# Mutating a minibinder against a HicA family toxin

The target was a bacterial HicA family toxin from a type II toxin-antitoxin system.

Target sequence: MMIPKNLSGPELLKILAPFGYEVVRQKGSHIRIKTNRNGSHSETIPNHKPLREGTLHKILKNIADHFGMKKQDLEKLLFDNK

Starting binder sequence: MSREEFEEEVYRVLKELAANRKNLSDELEARLRGIVMRMVEMGFTLEEAKRFVRRLLRRAKREGNPDLRAVLMFFFMLVPTIYRRRAANQ

The two are predicted to dock like this:
């Protein structure tokens, strides 16, 4: 399964909940999320649909880097877990 | 204990923990880290550990247990964290 092409920011936030990400602030069209799992890490997710492909890949890379995993493994875990 | 028996034990334990709680906690994280350390002691390679947790994830999905699936997603994330830390300390 490839990354969904029509994924919204709120949908991504819901998918990230198992990793401890919660909303800490929302400013206009951006959502700030934070996890304390494996140390503290924050990201900003645009609150619109669809997320730009480059933005989604960057967010996923940053999250994967935080947890010390390959981006491909994170993508499979989030989107190809049947 | 065999790897098969270990897999069944881990699934049973995590299924019970997931049923009794809805949120991540420091205690759950510590328990999961302990399980990864047991896998290291049993000789699991990183790839074997990843396959182990993926098998549990598929099982939880087939059983329709989203709470356990969330726990297992976090478990999967911890695997590379611990294996990477060990490599850095050696």
């Amino acid at each position: 399964m490839m990354i969904p092409k029509n994924l919204s920011g709120p949908e991504l936030l819901k998918i990230l909940a198992p990793f401890g990400y919660e909303v800490v602030r929302q400013k206009g069209s951006h959502i700030r999320i934070k996890t304390n799992r494996n140390g503290s890490h924050s990201e900003t997710i645009p609150n619109h649909k669809p997320l730009r492909e480059g933005t989604l890949h960057k967010i996923l890379k940053n999250i994967a880097d935080h947890f010390g995993m390959k981006k491909q493994d994170l993508e499979k875990l989030l989107f190809d877990n049947k | 204990m065999s790897r098969e028996e270990f897999e069944e034990e881990v699934y049973r334990v995590l299924k019970e923990l997931a049923a009794n709680r809805k949120n991540l906690s420091d205690e759950l994280e510590a328990r999961l880290r302990g399980i990864v350390m047991r896998m290291v002691e049993m000789g699991f390679t990183l790839e074997e550990a990843k396959r182990f947790v993926r098998r549990l994830l598929r099982r939880a999905k087939r059983e329709g247990n989203p709470d356990l699936r969330a726990v297992l997603m976090f478990f999967f994330m911890l695997v590379p964290t611990i294996y990477r830390r060990r490599a850095a300390n050696q």

Every structure and outcome described here came from computation, and no affinity was measured.

## D26N

Swapping in D26N gave a far weaker predicted binder than the starting design, which remained the running best. Asp26, in the binder's second helix, had formed a salt bridge with target Arg37. With asparagine there, the binder could not be placed on the target with confidence. Asparagine has nearly the shape of aspartate but no charge, so the charge was probably what mattered.

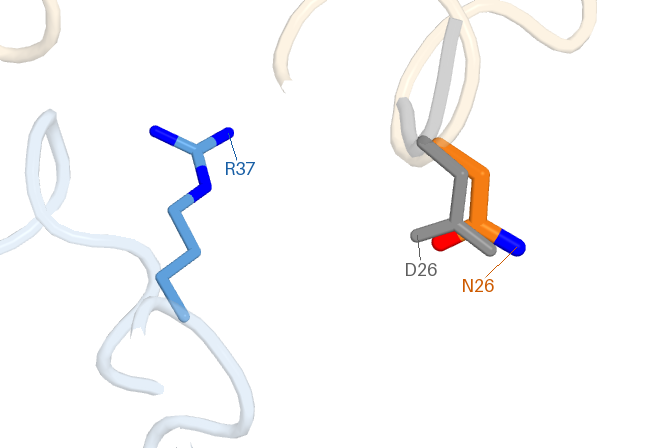
D26N beside target Arg37, with the old side chain in gray, the new one in orange and the target in blue. In every panel, a dashed line is a polar contact in that particular model; the text counts only contacts that most of the models share.

## E27S

Carrying E27S, the binder was severely impaired in predicted binding, and the mutation was dropped. Glu27, also in the binder's second helix, had made no consistent contact with the target, yet the variant had no reliable binding position. The contacts did not explain this. Serine favors helices less than glutamate does and may have unsettled the segment holding Asp26.

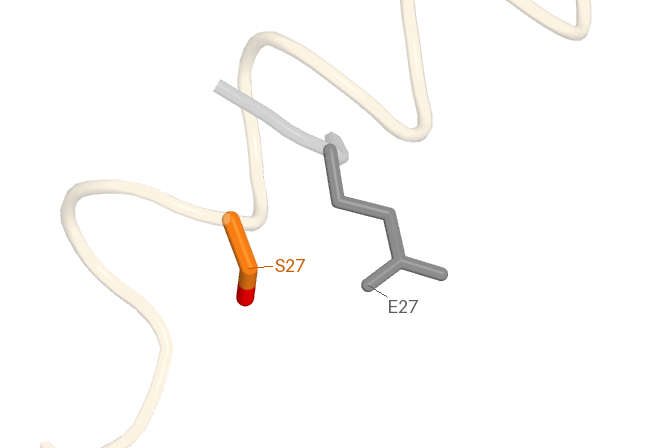
E27S, with no target residue near enough to be drawn.

## R33K/R54F

Introducing R33K/R54F raised the predicted affinity, and this variant became the running best. In the binder's second helix, Arg33 had grazed target Asn38, while Lys33 made no lasting contact. In its third helix, Arg54 had only brushed target Asp73, Lys76 and Leu77, whereas Phe54 packed against Lys76 and Leu77.

An aromatic ring suits both a leucine and the hydrocarbon stem of a lysine, and it avoids placing one positive charge beside another. That made R54F the likelier contributor, although neither mutation was tested alone. Elsewhere, binder Phe76 gained contact with target Asp73, binder Lys50 came near the like charge of target Lys70, and binder Lys61 lost its hydrogen bond to the backbone of target Asn81.

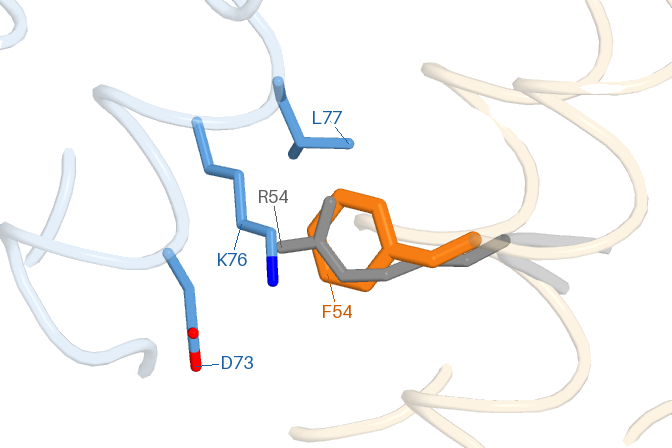
R54F with target Asp73, Lys76 and Leu77.

## A70F

With A70F swapped in, the binder ended up stronger in the prediction, and the mutation joined R33K/R54F in the running best. Ala70, in the binder's fourth helix, had rested on target Pro18. Phe70 kept that contact and reached target Ala17 as well. The larger side chain probably buried more of this nonpolar stretch of helix, enough to outweigh the loss of packing between binder Phe76 and target Met69.

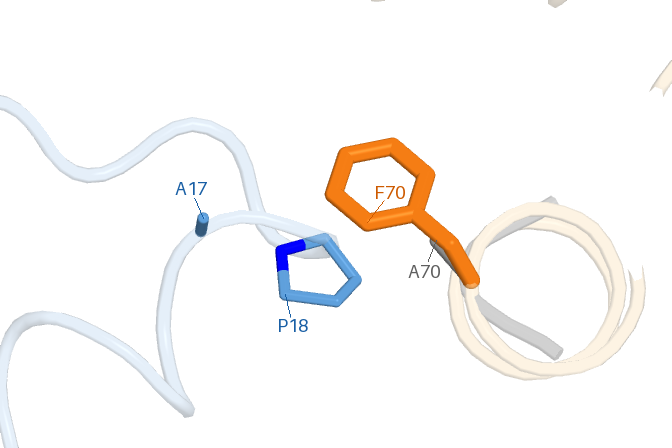
A70F with target Ala17 and Pro18.

## L24Y

The binder carrying L24Y was predicted to bind far less well than the running best, so leucine stayed. From a binder loop, Leu24 had lain against target Pro18. Tyr24 hydrogen-bonded to the Pro18 backbone and to target Arg37, against which it also packed.

However, binder Asp26 lost its salt bridge to Arg37 and, among other shifts, binder Met77 left target Met69. The tyrosine seemed to have gained its contacts at the expense of a more valuable charge pair.

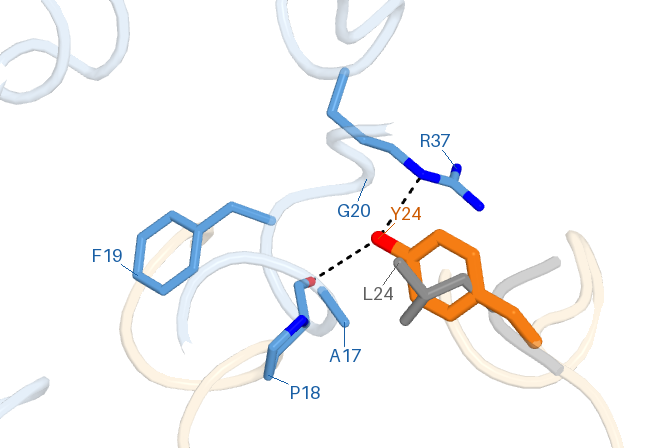
L24Y with target Ala17, Pro18, Phe19, Gly20 and Arg37.

## F70Y/M77V

Introducing F70Y/M77V into the binder's fourth helix sharply lowered its computed affinity, and neither mutation was kept. Tyr70 covered target Ala17 and Pro18 as phenylalanine had. Met77 had spanned target Phe19, Arg37, Phe67 and Met69, but Val77 reached only the phenylalanines. Binder Met73 also traded target Phe19 for Leu77.

Short, branched valine plausibly left space that flexible methionine had filled, though a cost from the new tyrosine hydroxyl could not be excluded.

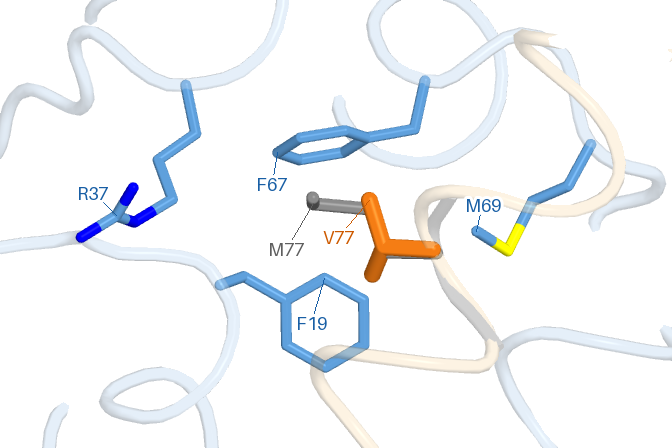
M77V with target Phe19, Arg37, Phe67 and Met69.

## T81Y

Swapping in T81Y produced a weaker predicted binder, and the running best stood. Thr81, in the binder's fourth helix, had lightly touched target Asn38 and Phe67. Tyr81 packed against Asn38, and binder Met73 gained contact with target Leu77. These contacts gave no clear reason for the decline, though a bulky ring may have fitted poorly beside a polar loop residue.

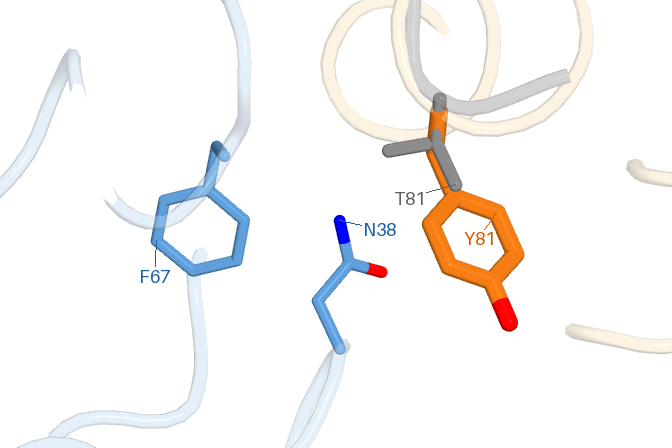
T81Y with target Asn38 and Phe67.

## R69Q

Carrying R69Q, the binder was essentially unchanged in predicted binding, and the mutation was not taken forward. Neither arginine nor glutamine at this position in the binder's fourth helix held a steady contact with the target, although binder Phe76 regained target Met69 in the variant. The positive charge here appeared to contribute little.

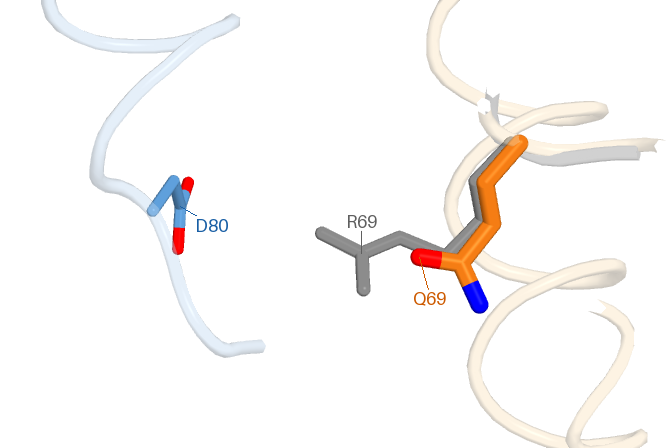
R69Q with target Asp80.

## E29P

Introducing E29P greatly reduced the expected affinity, and the variant was discarded. Glu29, in the binder's second helix, had joined Asp26 in salt-bridging target Arg37. With proline, no dependable model of the complex emerged. Proline removes both the charge and a backbone hydrogen-bond donor that helices rely on, so either loss could have been responsible.

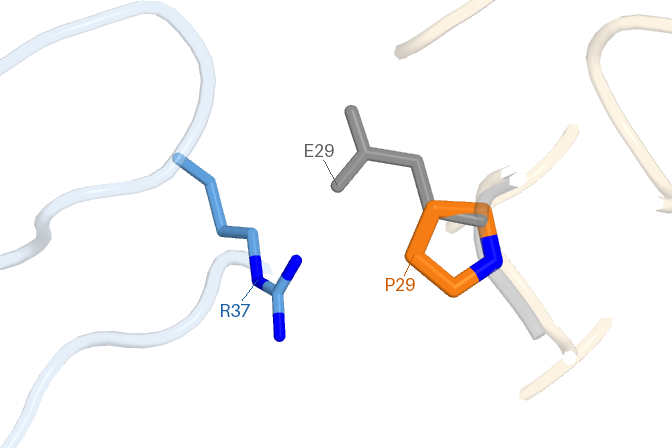
E29P with target Arg37, the variant overlaid on the earlier design's pose.

## S25W/E29Q

With S25W/E29Q swapped in, the binder came out far weaker in the prediction, and the pair was set aside. Binder Ser25, in a loop, had skimmed target Arg37, while Glu29 had paired with its charge. The variant's position on the target was uncertain. Glutamine is comfortable in a helix, which pointed toward the missing charge, but the bulky tryptophan could also have interfered.

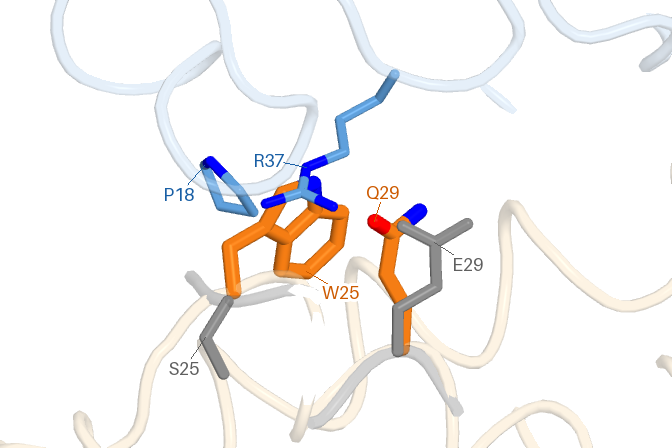
S25W/E29Q with target Pro18 and Arg37, the variant overlaid on the earlier design's pose.

## F76R

Carrying F76R, the binder fell far below the running best in modelled binding, so phenylalanine was retained. Phe76, in the binder's fourth helix, had packed against target Asp73 and Leu77. Arginine could in principle pair with that aspartate, but no convincing bound arrangement was found. The site probably needed a nonpolar group, since burying a charge against leucine is costly.

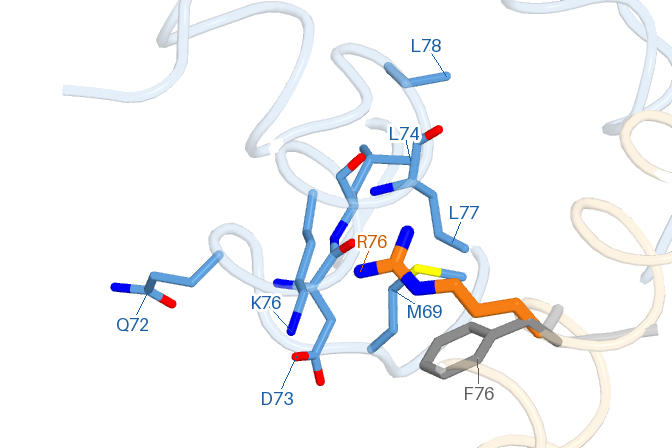
F76R among target residues including Met69, Asp73 and Leu77, the variant overlaid on the earlier design's pose.

## F74A

Introducing F74A kept the predicted affinity about level, and the running best was not replaced. Phe74, in the binder's fourth helix, had leaned on target Arg37, whereas Ala74 only grazed target Pro18. Binder Leu24 shifted from Pro18 to Arg37, and binder Met73 and Phe76 picked up target Leu77 and Met69, respectively. The ring appeared dispensable, perhaps because its neighbors compensated.

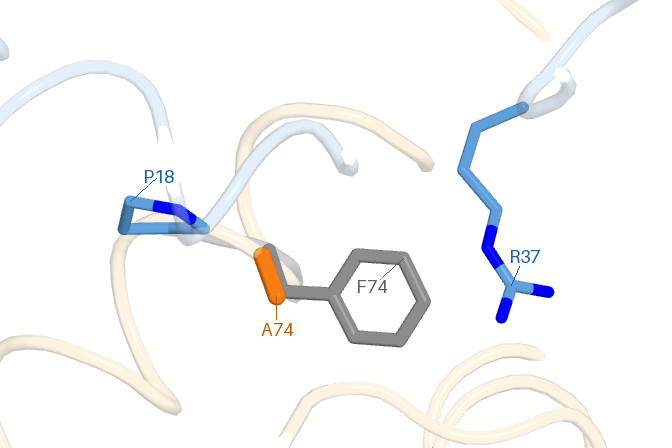
F74A with target Pro18 and Arg37.

## E29Y

Swapping in E29Y left a much weaker predicted binder, and glutamate stayed. The mutation removed the carboxylate through which binder Glu29 had bridged to target Arg37, and the complex could no longer be modelled with confidence. Proline, glutamine and tyrosine differ widely in shape, yet the variants containing them all fared badly. Loss of the negative charge was the simplest shared explanation.

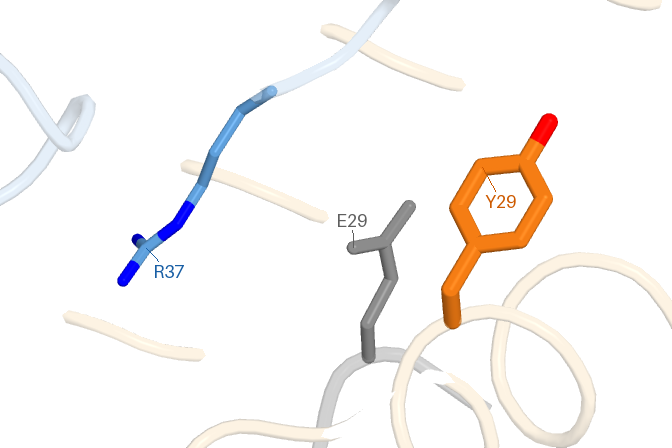
E29Y with target Arg37.

## K50L

The binder carrying K50L was strongly impaired in predicted binding and was not pursued. Lys50, in the binder's third helix, had formed a salt bridge with target Asp73 while sitting near the positive charge of target Lys70. Leu50 scarcely reached Asp73. Binder Met73 and Phe76 gained packing on target Leu77 and Met69, but the salt bridge was apparently worth more than that packing and any relief from repulsion.

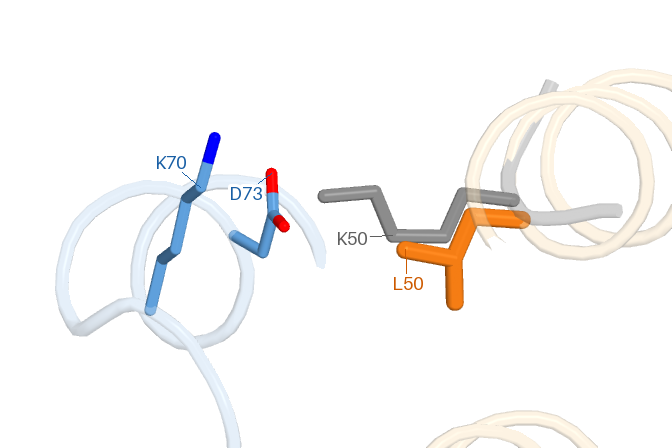
K50L with target Lys70 and Asp73.

## K50Y

Introducing K50Y lowered the computed affinity, though less drastically than K50L, and lysine was kept. Binder Tyr50 lay against target Asp73 in place of the salt bridge. Binder Phe76 moved from Asp73 to target Met69, and binder Arg58 no longer sat close to the like charge of target Lys76. Tyrosine's longer reach may have recovered some contact that leucine missed, without making up for the charge.

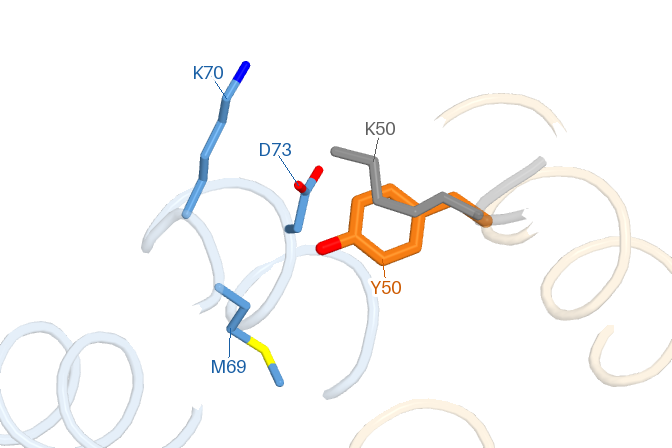
K50Y with target Met69, Lys70 and Asp73.

## K61T/P80L

Once K61T/P80L was swapped in, the binder was predicted to be far weaker, and both mutations were dropped. In the binder's third helix, Lys61 had hydrogen-bonded to the backbone of target Asp80, whereas Thr61 packed against target Asn81. In its fourth helix, Leu80 contacted target Met69 as Pro80 had.

Several other contacts rearranged, notably the salt bridge from binder Asp26 to target Arg37, which disappeared as it had with L24Y. That loss may have driven the outcome, but it could not be assigned to either mutation.

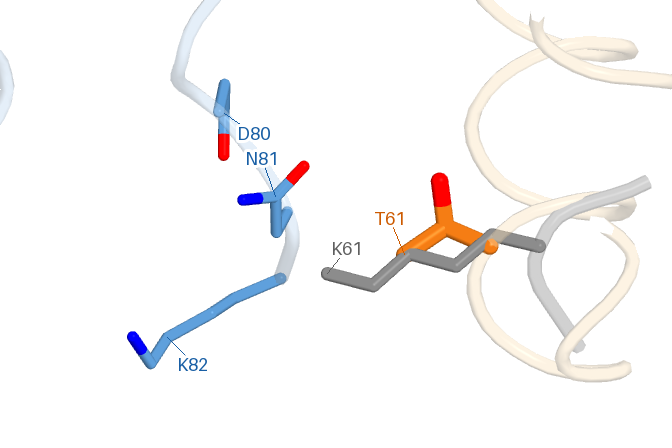
K61T with target Asp80, Asn81 and Lys82.

## P80V

Carrying P80V, the binder improved in predicted binding and became the running best. Binder Val80 sat against target Met69, as proline had, while binder Met73 gained target Leu77 and binder Phe76 gained Met69. Those same gains had appeared in poorer variants, so they could not alone explain the improvement.

Valine may have given the fourth helix a more regular backbone while remaining compact. Leucine had also removed the proline, so either its extra size or the accompanying K61T presumably accounted for the difference.

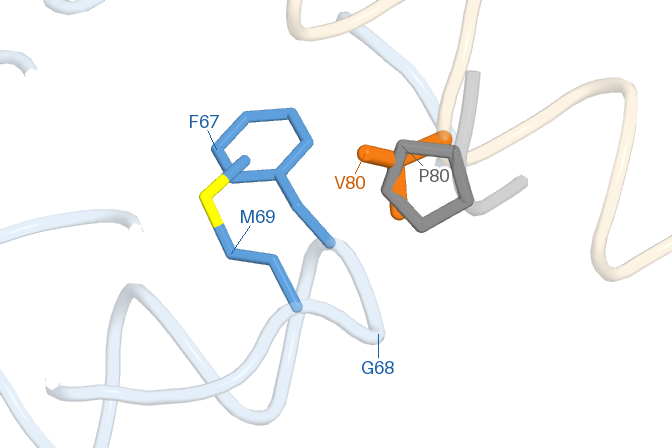
P80V with target Phe67, Gly68 and Met69.

## R84K

Introducing R84K left the expected affinity about the same, and arginine was retained. Arg84, in the binder's fourth helix, had packed against target Gly68 and hydrogen-bonded to its backbone. Lys84 made only glancing contact there, while binder Lys61 gained a hydrogen bond to the backbone of target Asp80. Either the Gly68 interaction was worth little or the new bond offset its loss.

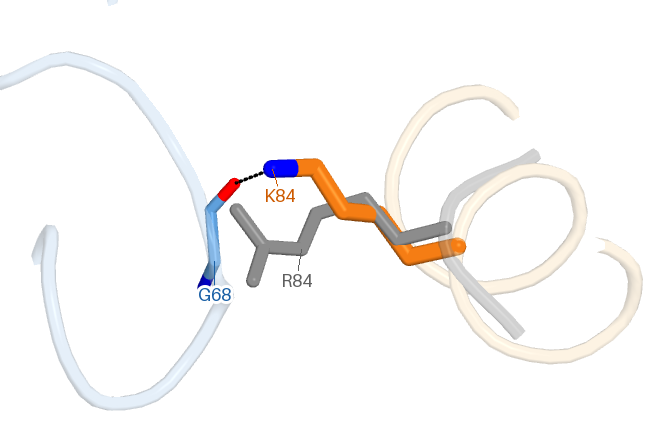
R84K with target Gly68.

## R33K/R54F/A70F/P80V

The best design overall carried R33K/R54F/A70F/P80V. It was predicted to bind far better than the starting design, and its interface was modelled with confidence.

Final binder sequence: MSREEFEEEVYRVLKELAANRKNLSDELEARLKGIVMRMVEMGFTLEEAKRFVFRLLRRAKREGNPDLRFVLMFFFMLVVTIYRRRAANQ

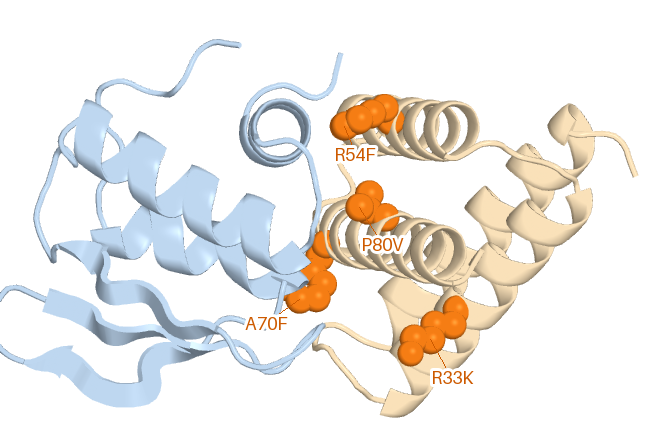
The whole final complex, with the target in pale blue, the binder in pale orange and the side chains that differ from the start as orange spheres.

## What this target wanted from a binder

The predictions favored a nonpolar core supported by specific charge pairs. Binder Asp26 and Glu29 supplied negative charges for target Arg37, and binder Lys50 supplied a positive one for target Asp73. Every variant that neutralized one of these fared worse.

For the core, they favored aromatic rings at binder position 70, over target Ala17 and Pro18, and at position 76, against target Met69, Asp73 and Leu77. A compact valine suited binder position 80, beside Met69. Binder Phe54, on target Lys76 and Leu77, and the long Met77, on target Phe19, Arg37 and Phe67, also looked favorable, though the evidence came from paired mutations. Binder Met73 lay against target Pro18, Phe19, Leu77 and Leu78 but was never varied. Binder positions 69, 74 and 84 tolerated the replacements tried.

In the binder, the predictions argued against a positive charge at position 76, tyrosine at 24 or 81, and serine at 27, even though Glu27 held no steady contact. They also disfavored variants that gained new contacts while giving up a salt bridge to target Arg37 or Asp73.